The surface this nanobody covered on ThiS, a thiamine biosynthesis protein from Xanthomonadales, was a largely hydrophobic patch of strands and loops, edged by arginines and running out to the glycine-rich C-terminal tail.

Target: MKIEVSLFGAFRDFEPDALVALEIPAASRVSDLRRALSAHGSAHWVGFKQGLMERSAFASATCILRDHEPLPEGERIVVLPPVGGG

Starting nanobody: QVQLQESGGGLVQAGSSLRLACAATGSVDENTILGWYRQAPGKQRGMVAIIDYVGSTAYADSVKGRFTISRDNAKNTVYLQMNSLKPEDTATYYCHALKFLDEDSPEIFGSYWGQGTQVTVSS

Folding the sequences together gives this model.
Amino acid sequence: MKIEVSLFGAFRDFEPDALVALEIPAASRVSDLRRALSAHGSAHWVGFKQGLMERSAFASATCILRDHEPLPEGERIVVLPPVGGG
Amino acid sequence: QVQLQESGGGLVQAGSSLRLACAATGSVDENTILGWYRQAPGKQRGMVAIIDYVGSTAYADSVKGRFTISRDNAKNTVYLQMNSLKPEDTATYYCHALKFLDEDSPEIFGSYWGQGTQVTVSS
């Protein structure tokens, strides 16, 4: 399945339009997307650290997505880093 | 606790512009994502645009280039500028706040909705 992820906060400058497209297996879960996006970042994003991905949430049009949940089909997914420290 | 109050909806002709505003009150902080969602009759509620505290945005493909979300952190207000409106943009528009309750566990969150404002675009 193809999935597009919108990049927020600390992720936003890694890609020219703050958007990345990934191809992942059908019926993947959010944890599979986290892993695939982390691998993409490790390969392509200068300064990317896996700890950022581990602390980040994924969201759809309706809610925060939890790692065990299946990825919603046909919806925009966003990655939301924690907004630090205040 | 976050309370949301939308304004700016109305009936307009295709090609027109509208600006929605949503005033957020309560515990709105740097860990709060504000956004606009819409629901047309017979459809599921869908994301239109969202914005974080530092100005990162995401848009639905159907509104990219026509709609602009912005946020005034001093007023805790989020705006949606809607240009080049089309009949398919007709929907109830809902303001939404997603608040992370624990910065060490971002999956712990609060989700808050406004009551909605109607936008109707006639051909």

Every structure and every effect on binding here was a computational prediction, not a measurement. Numbering is sequential along each chain rather than by an antibody scheme, and residues are the binder's unless labelled as the target's.

Per the model, round 1's I50->P/V54->A/F109->W probably enhanced recognition of the target greatly, and it became the running best. In CDR3, W109 kept the old packing against target I64 and also reached target R66, as a broader ring can. In CDR2, P50 still lay against target F8, while A54 remained peripheral. Framework M47 gained a backbone hydrogen bond with target A61. No single mutation could be credited.

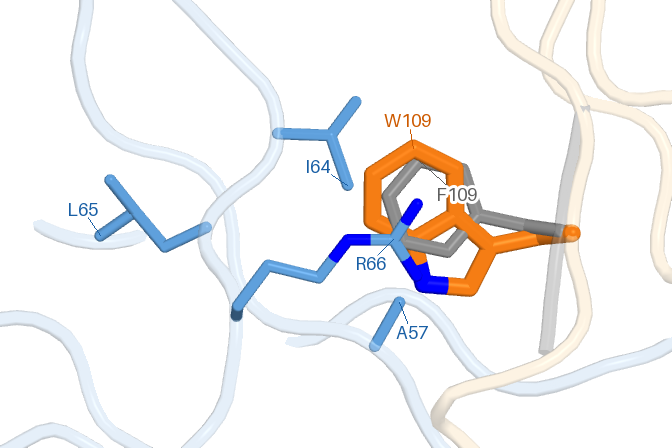
F109->W near target I64 and R66, with the old binder laid onto the new pose, the old side chain gray, the new one orange and target residues blue. In every panel, a dashed line is a polar contact in that particular model; a bond that most other predictions lack is treated as absent in the text.

For round 2's I51->S/L98->F/F100->L, predicted binding deteriorated sharply, and the set was dropped. I51 in CDR2 had hardly been involved. In CDR3, F98 left target L80 for target A59, T62 and C63, while L100 kept target P82 but lost target A57 and P81. The pose shifted, suggesting that the reshaped hydrophobic pair no longer fitted its old seat.

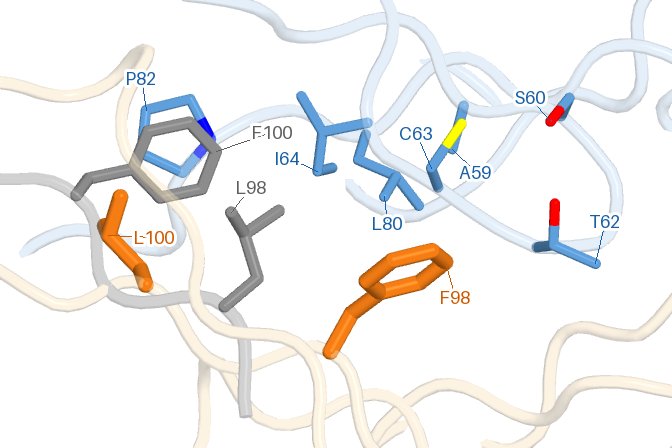
L98->F/F100->L among target A59, T62, I64, L80 and P82.

Against the target, round 3's E30->M/S56->T/E103->W was predicted to perform far worse than the running best. E30 in CDR1 and E103 in CDR3 had only grazed the surface, whereas S56 in CDR2 had hydrogen-bonded to the backbone of target G9. A branched threonine may have crowded that loop, but the variant could not be placed reliably.

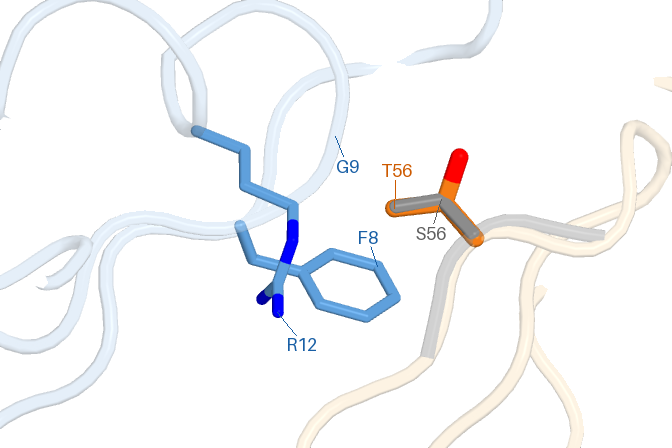
S56->T laid onto the earlier pose, beside target F8, G9 and R12.

Round 4's set was I33->L/S56->W/H96->V, and its computed standing was far below the running best. I33 in CDR1 had touched target F8 and L80, and H96 in CDR3 target I64. With S56 also replaced, separate parts of the interface were altered at once, and no dependable pose emerged to show which mattered.

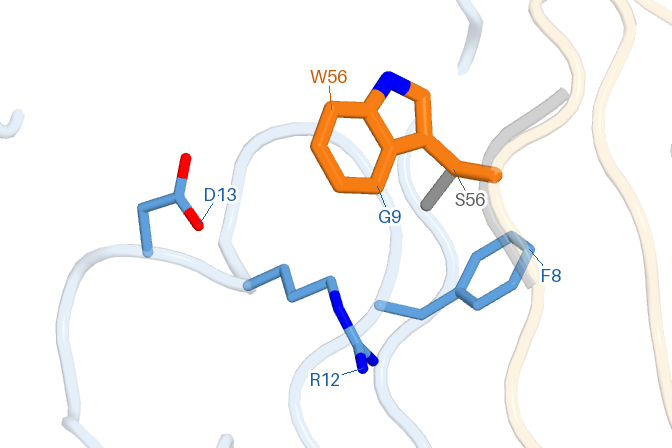
S56->W laid onto the earlier pose, near target F8, G9, R12 and D13.

The binding call for S56->L/L98->Y/E107->K in round 5 was a large predicted loss. Leucine removed the serine hydroxyl, tyrosine brought a polar group to a hydrophobic contact, and lysine reversed a CDR3 charge beside target R66 and D67. Any of these might have hurt, but the pose was too uncertain to tell.

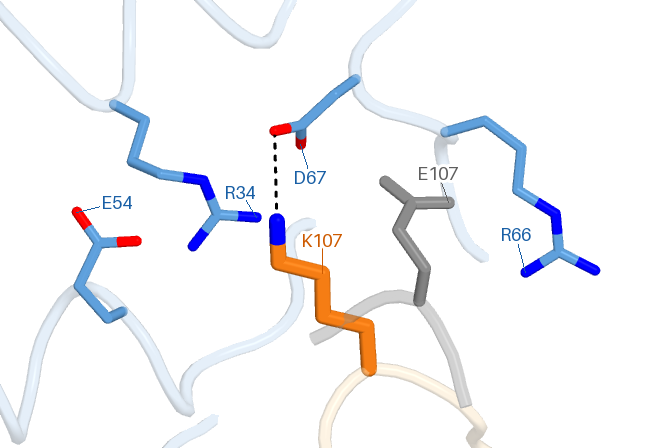
E107->K with target R34, E54, R66 and D67.

In round 6, N31->D/I108->L/S111->T strengthened modelled binding and was carried forward. N31 in CDR1 had only brushed the tail, but D31 rested on target P82 and hydrogen-bonded to the backbone of target V83 and G84, plausibly because exposed backbone amides suit a carboxylate. In CDR3, T111 settled against target I64 and L108 stayed marginal. The gain came despite E107 losing its hydrogen bonds.

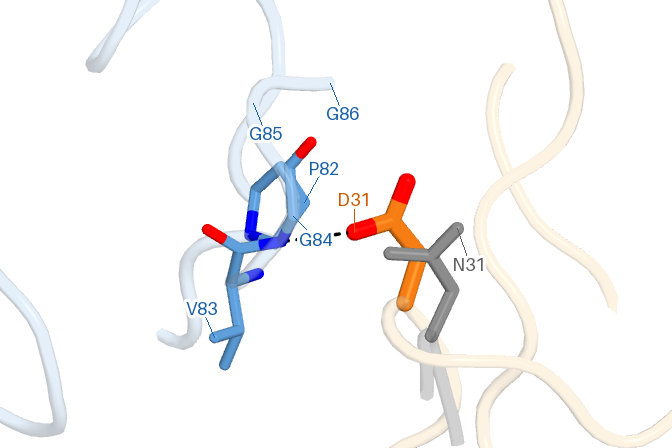
N31->D beside the target's tail, P82 to G86.

Per the model, round 7's Y53->R/A54->R/T57->V probably impaired recognition severely. These CDR2 residues had made only glancing contact, Y53 and A54 with target V83 and T57 with target F8 and R12. Adjacent arginines may have been poor company for a valine, though without a trustworthy pose the contacts offered no explanation.

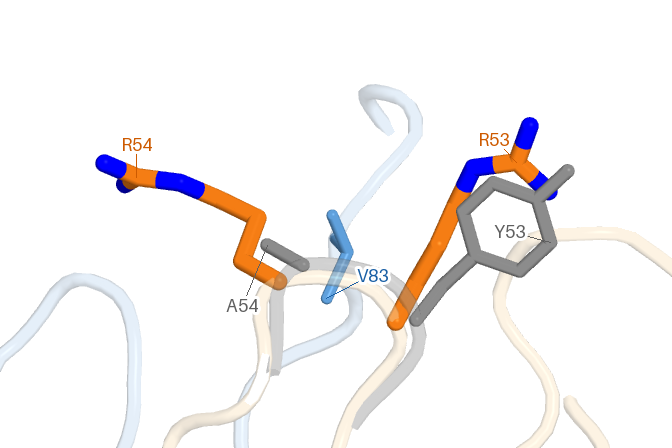
Y53->R/A54->R laid onto the earlier pose, near target V83.

For Y53->E/L98->F/F100->P in round 8, computed binding deteriorated steeply. L98 had bridged target I64 and L80, and F100 had spread across target S56, A57, P81 and P82. Proline lacks that aromatic surface and restricts the backbone, so it was a reasonable suspect, but the model settled on no clear arrangement.

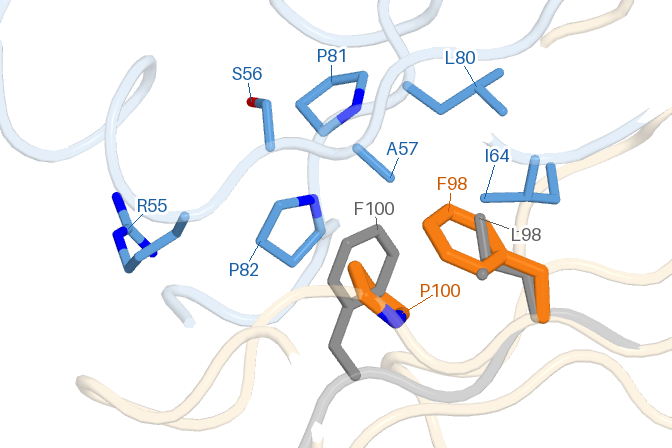
L98->F/F100->P laid onto the earlier pose, among target A57, I64, L80, P81 and P82.

Round 9's S56->D/A58->L/W109->F performed better than the running best in the model and replaced it. D56 kept the hydrogen bond to target G9, added packing on that loop and formed a salt bridge with target R12. The longer L58 in CDR2 extended from target F8 to target V78. F109 gave up target L65 but held target A57, I64 and R66, so tryptophan was apparently dispensable.

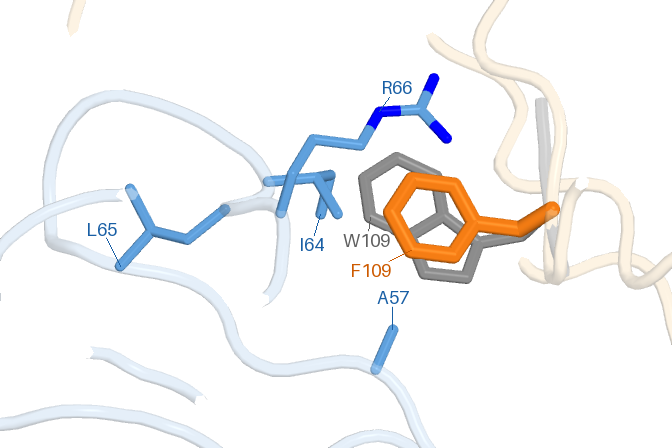
W109->F with target A57, I64, L65 and R66.

A54->L/G110->N, in round 10, strengthened predicted binding and became the running best. Alanine had scarcely reached target V83, whereas leucine packed against it. Position 110 in CDR3 made no consistent contact before or after, so the new hydrophobic pairing was the likelier cause, although it was not tested alone.

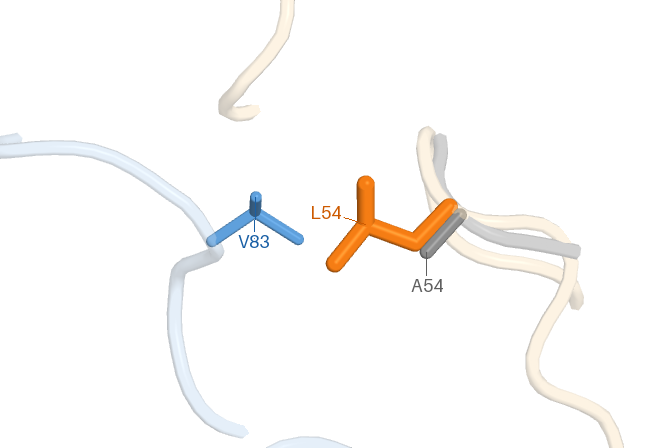
A54->L beside target V83.

The computed call for round 11's Y53->D/E107->H/F109->H was a loss. Position 53 stayed peripheral. H107 exchanged the salt bridge with target R66 for contacts with target R34, E54 and D67, while H109 hydrogen-bonded to target R66 instead of packing against it. An acid and a nonpolar ring may have suited that arginine better.

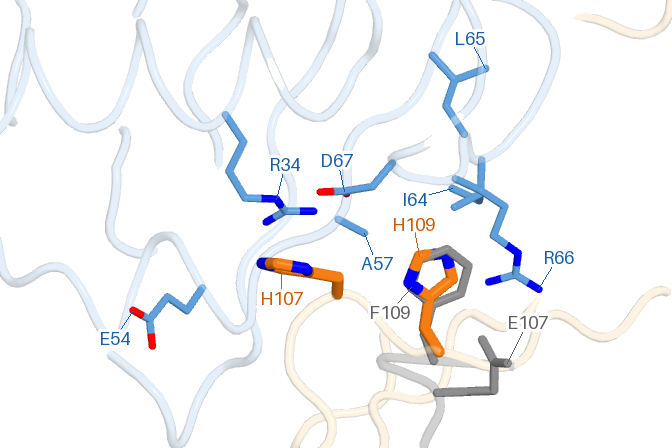
E107->H/F109->H among target R34, E54, I64, R66 and D67.

In round 12, I33->V/D56->Q/F100->R greatly weakened modelled binding. The mutations shortened a side chain touching target L80, neutralised the partner of target R12 and put a charge where a ring had met target P81 and P82. That last change looked chemically costly, but no reliable pose was available to check it.

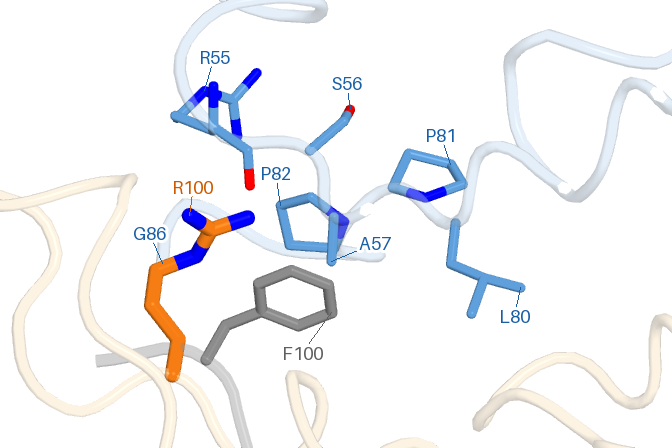
F100->R laid onto the earlier pose, near target R55, A57, P81 and P82.

Per the model, round 13's F100->L/F109->Y probably impaired recognition. L100 held the target's prolines but lost target S56 and A57. Y109 gained a hydrogen bond to the backbone of target L65 while losing its contacts with target R66. New packing by L101 and E107 seemingly did not compensate.

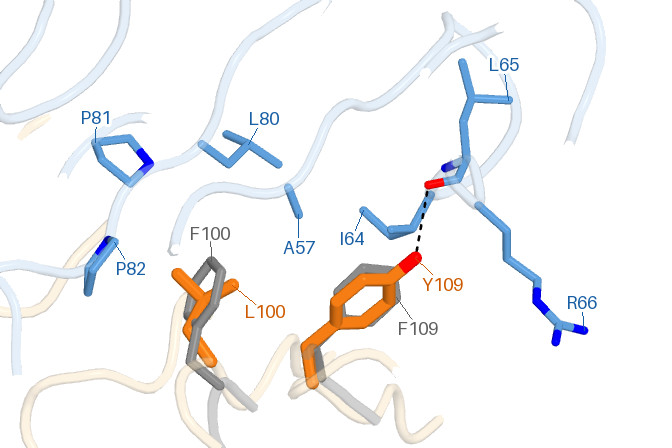
F100->L/F109->Y with target A57, L65, R66, P81 and P82.

For D56->H/N110->L in round 14, predicted binding persisted about unchanged, and the running best stayed. H56 still packed against target F8 and G9 but had neither the salt bridge nor the hydrogen bond, and L110 remained out of contact. This suggested that a close fit to the loop could suffice without a negative charge.

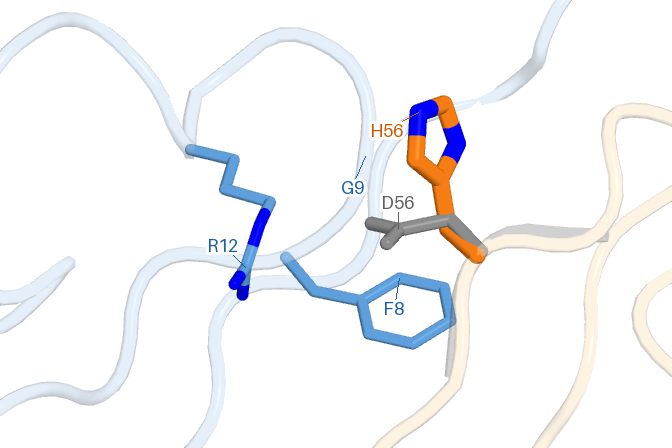
D56->H beside target F8, G9 and R12.

Round 15's I51->L/D56->G/N110->S was predicted to perform worse than the running best. Positions 51 and 110 had little or no contact either way. G56 lost the polar interactions and, unlike histidine, the packing too, which pointed to the value of a side chain there. Extra loop flexibility may also have contributed.

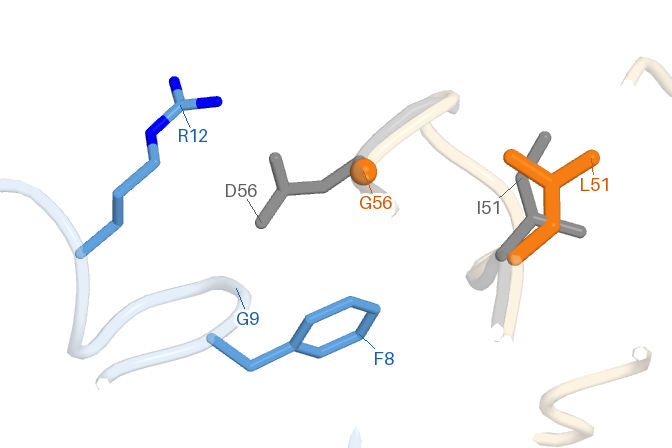
I51->L/D56->G near target F8, G9 and R12.

Round 16's set was D31->N/P50->I/L58->E, and its computed standing roughly matched the running best, which was kept. N31 preserved the hydrogen bonds to the tail, I50 touched target F8 and L80, and E58 traded target V78 for a hydrogen bond to target S6. Neither D31 nor P50 therefore looked essential in this background, though both had arrived in winning sets.

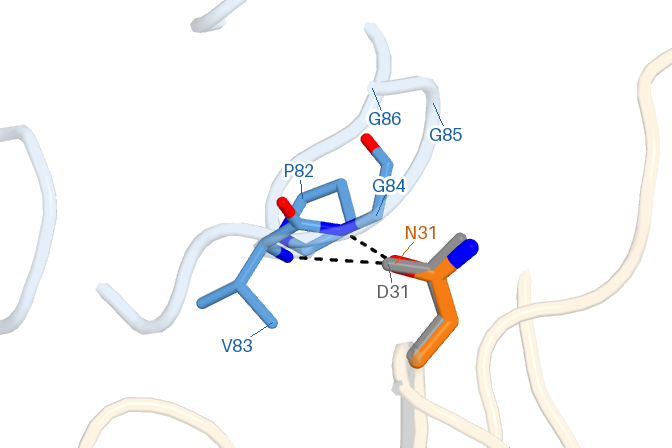
D31->N alongside target P82, V83 and G84.

The binding call for L58->V/F100->I/L108->Y in round 17 was a predicted loss. V58 kept the same partners, but Y108 lost the leucine's contact with target R55. I100, like leucine before it, missed target S56 and A57, again suggesting that an aliphatic side chain could not span what the ring had.

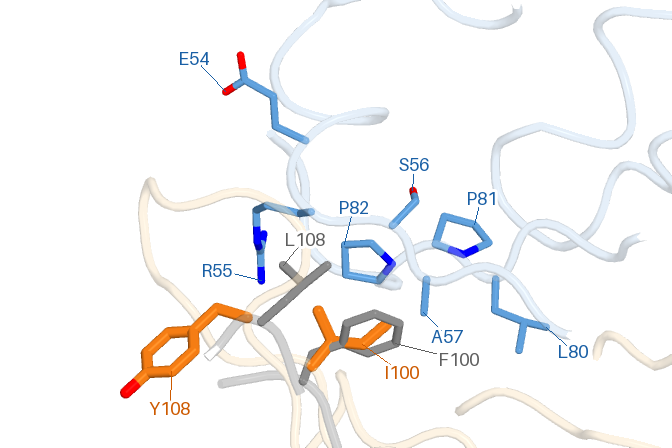
F100->I/L108->Y among target R55, S56, A57, P81 and P82.

The overall best came from round 10 and was predicted to bind far better than the start. It carried N31->D/I50->P/V54->L/S56->D/A58->L/I108->L/G110->N/S111->T, with position 109 back at phenylalanine.

Final nanobody: QVQLQESGGGLVQAGSSLRLACAATGSVDEDTILGWYRQAPGKQRGMVAPIDYLGDTLYADSVKGRFTISRDNAKNTVYLQMNSLKPEDTATYYCHALKFLDEDSPELFNTYWGQGTQVTVSS

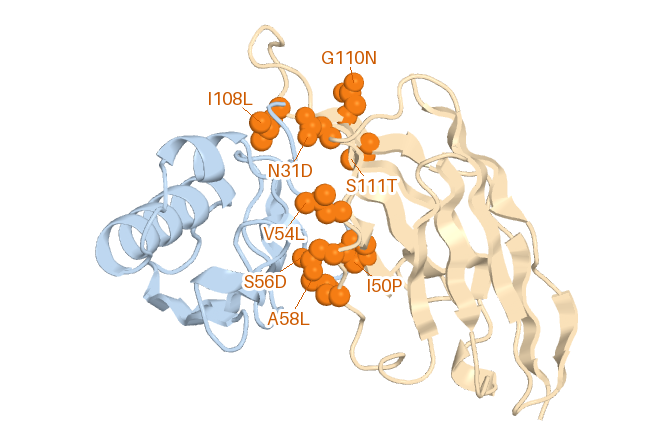
The final complex, with the target pale blue, the binder pale orange and side chains that differ from the start as orange spheres.

Taken together, the predictions favored a hydrophobic CDR3: L98 between target I64 and L80, F100 spanning target S56, A57, P81 and P82, and phenylalanine or tryptophan at 109 against target I64 and R66, with acidic E107 nearby. In CDR2 they favored packing around target F8 from positions 50 and 58, both of which tolerated some variation, leucine at 54 against target V83, and aspartate or histidine at 56. At 31, aspartate or asparagine could hydrogen-bond to the backbone of the target's tail.

They disfavored sets that replaced F100, put an aromatic ring at 98, used histidine or tyrosine at 109, or brought charges to 53 and 54. The same went for glycine, threonine, leucine, glutamine or tryptophan at 56. Because every round combined mutations, each of these preferences remained an inference.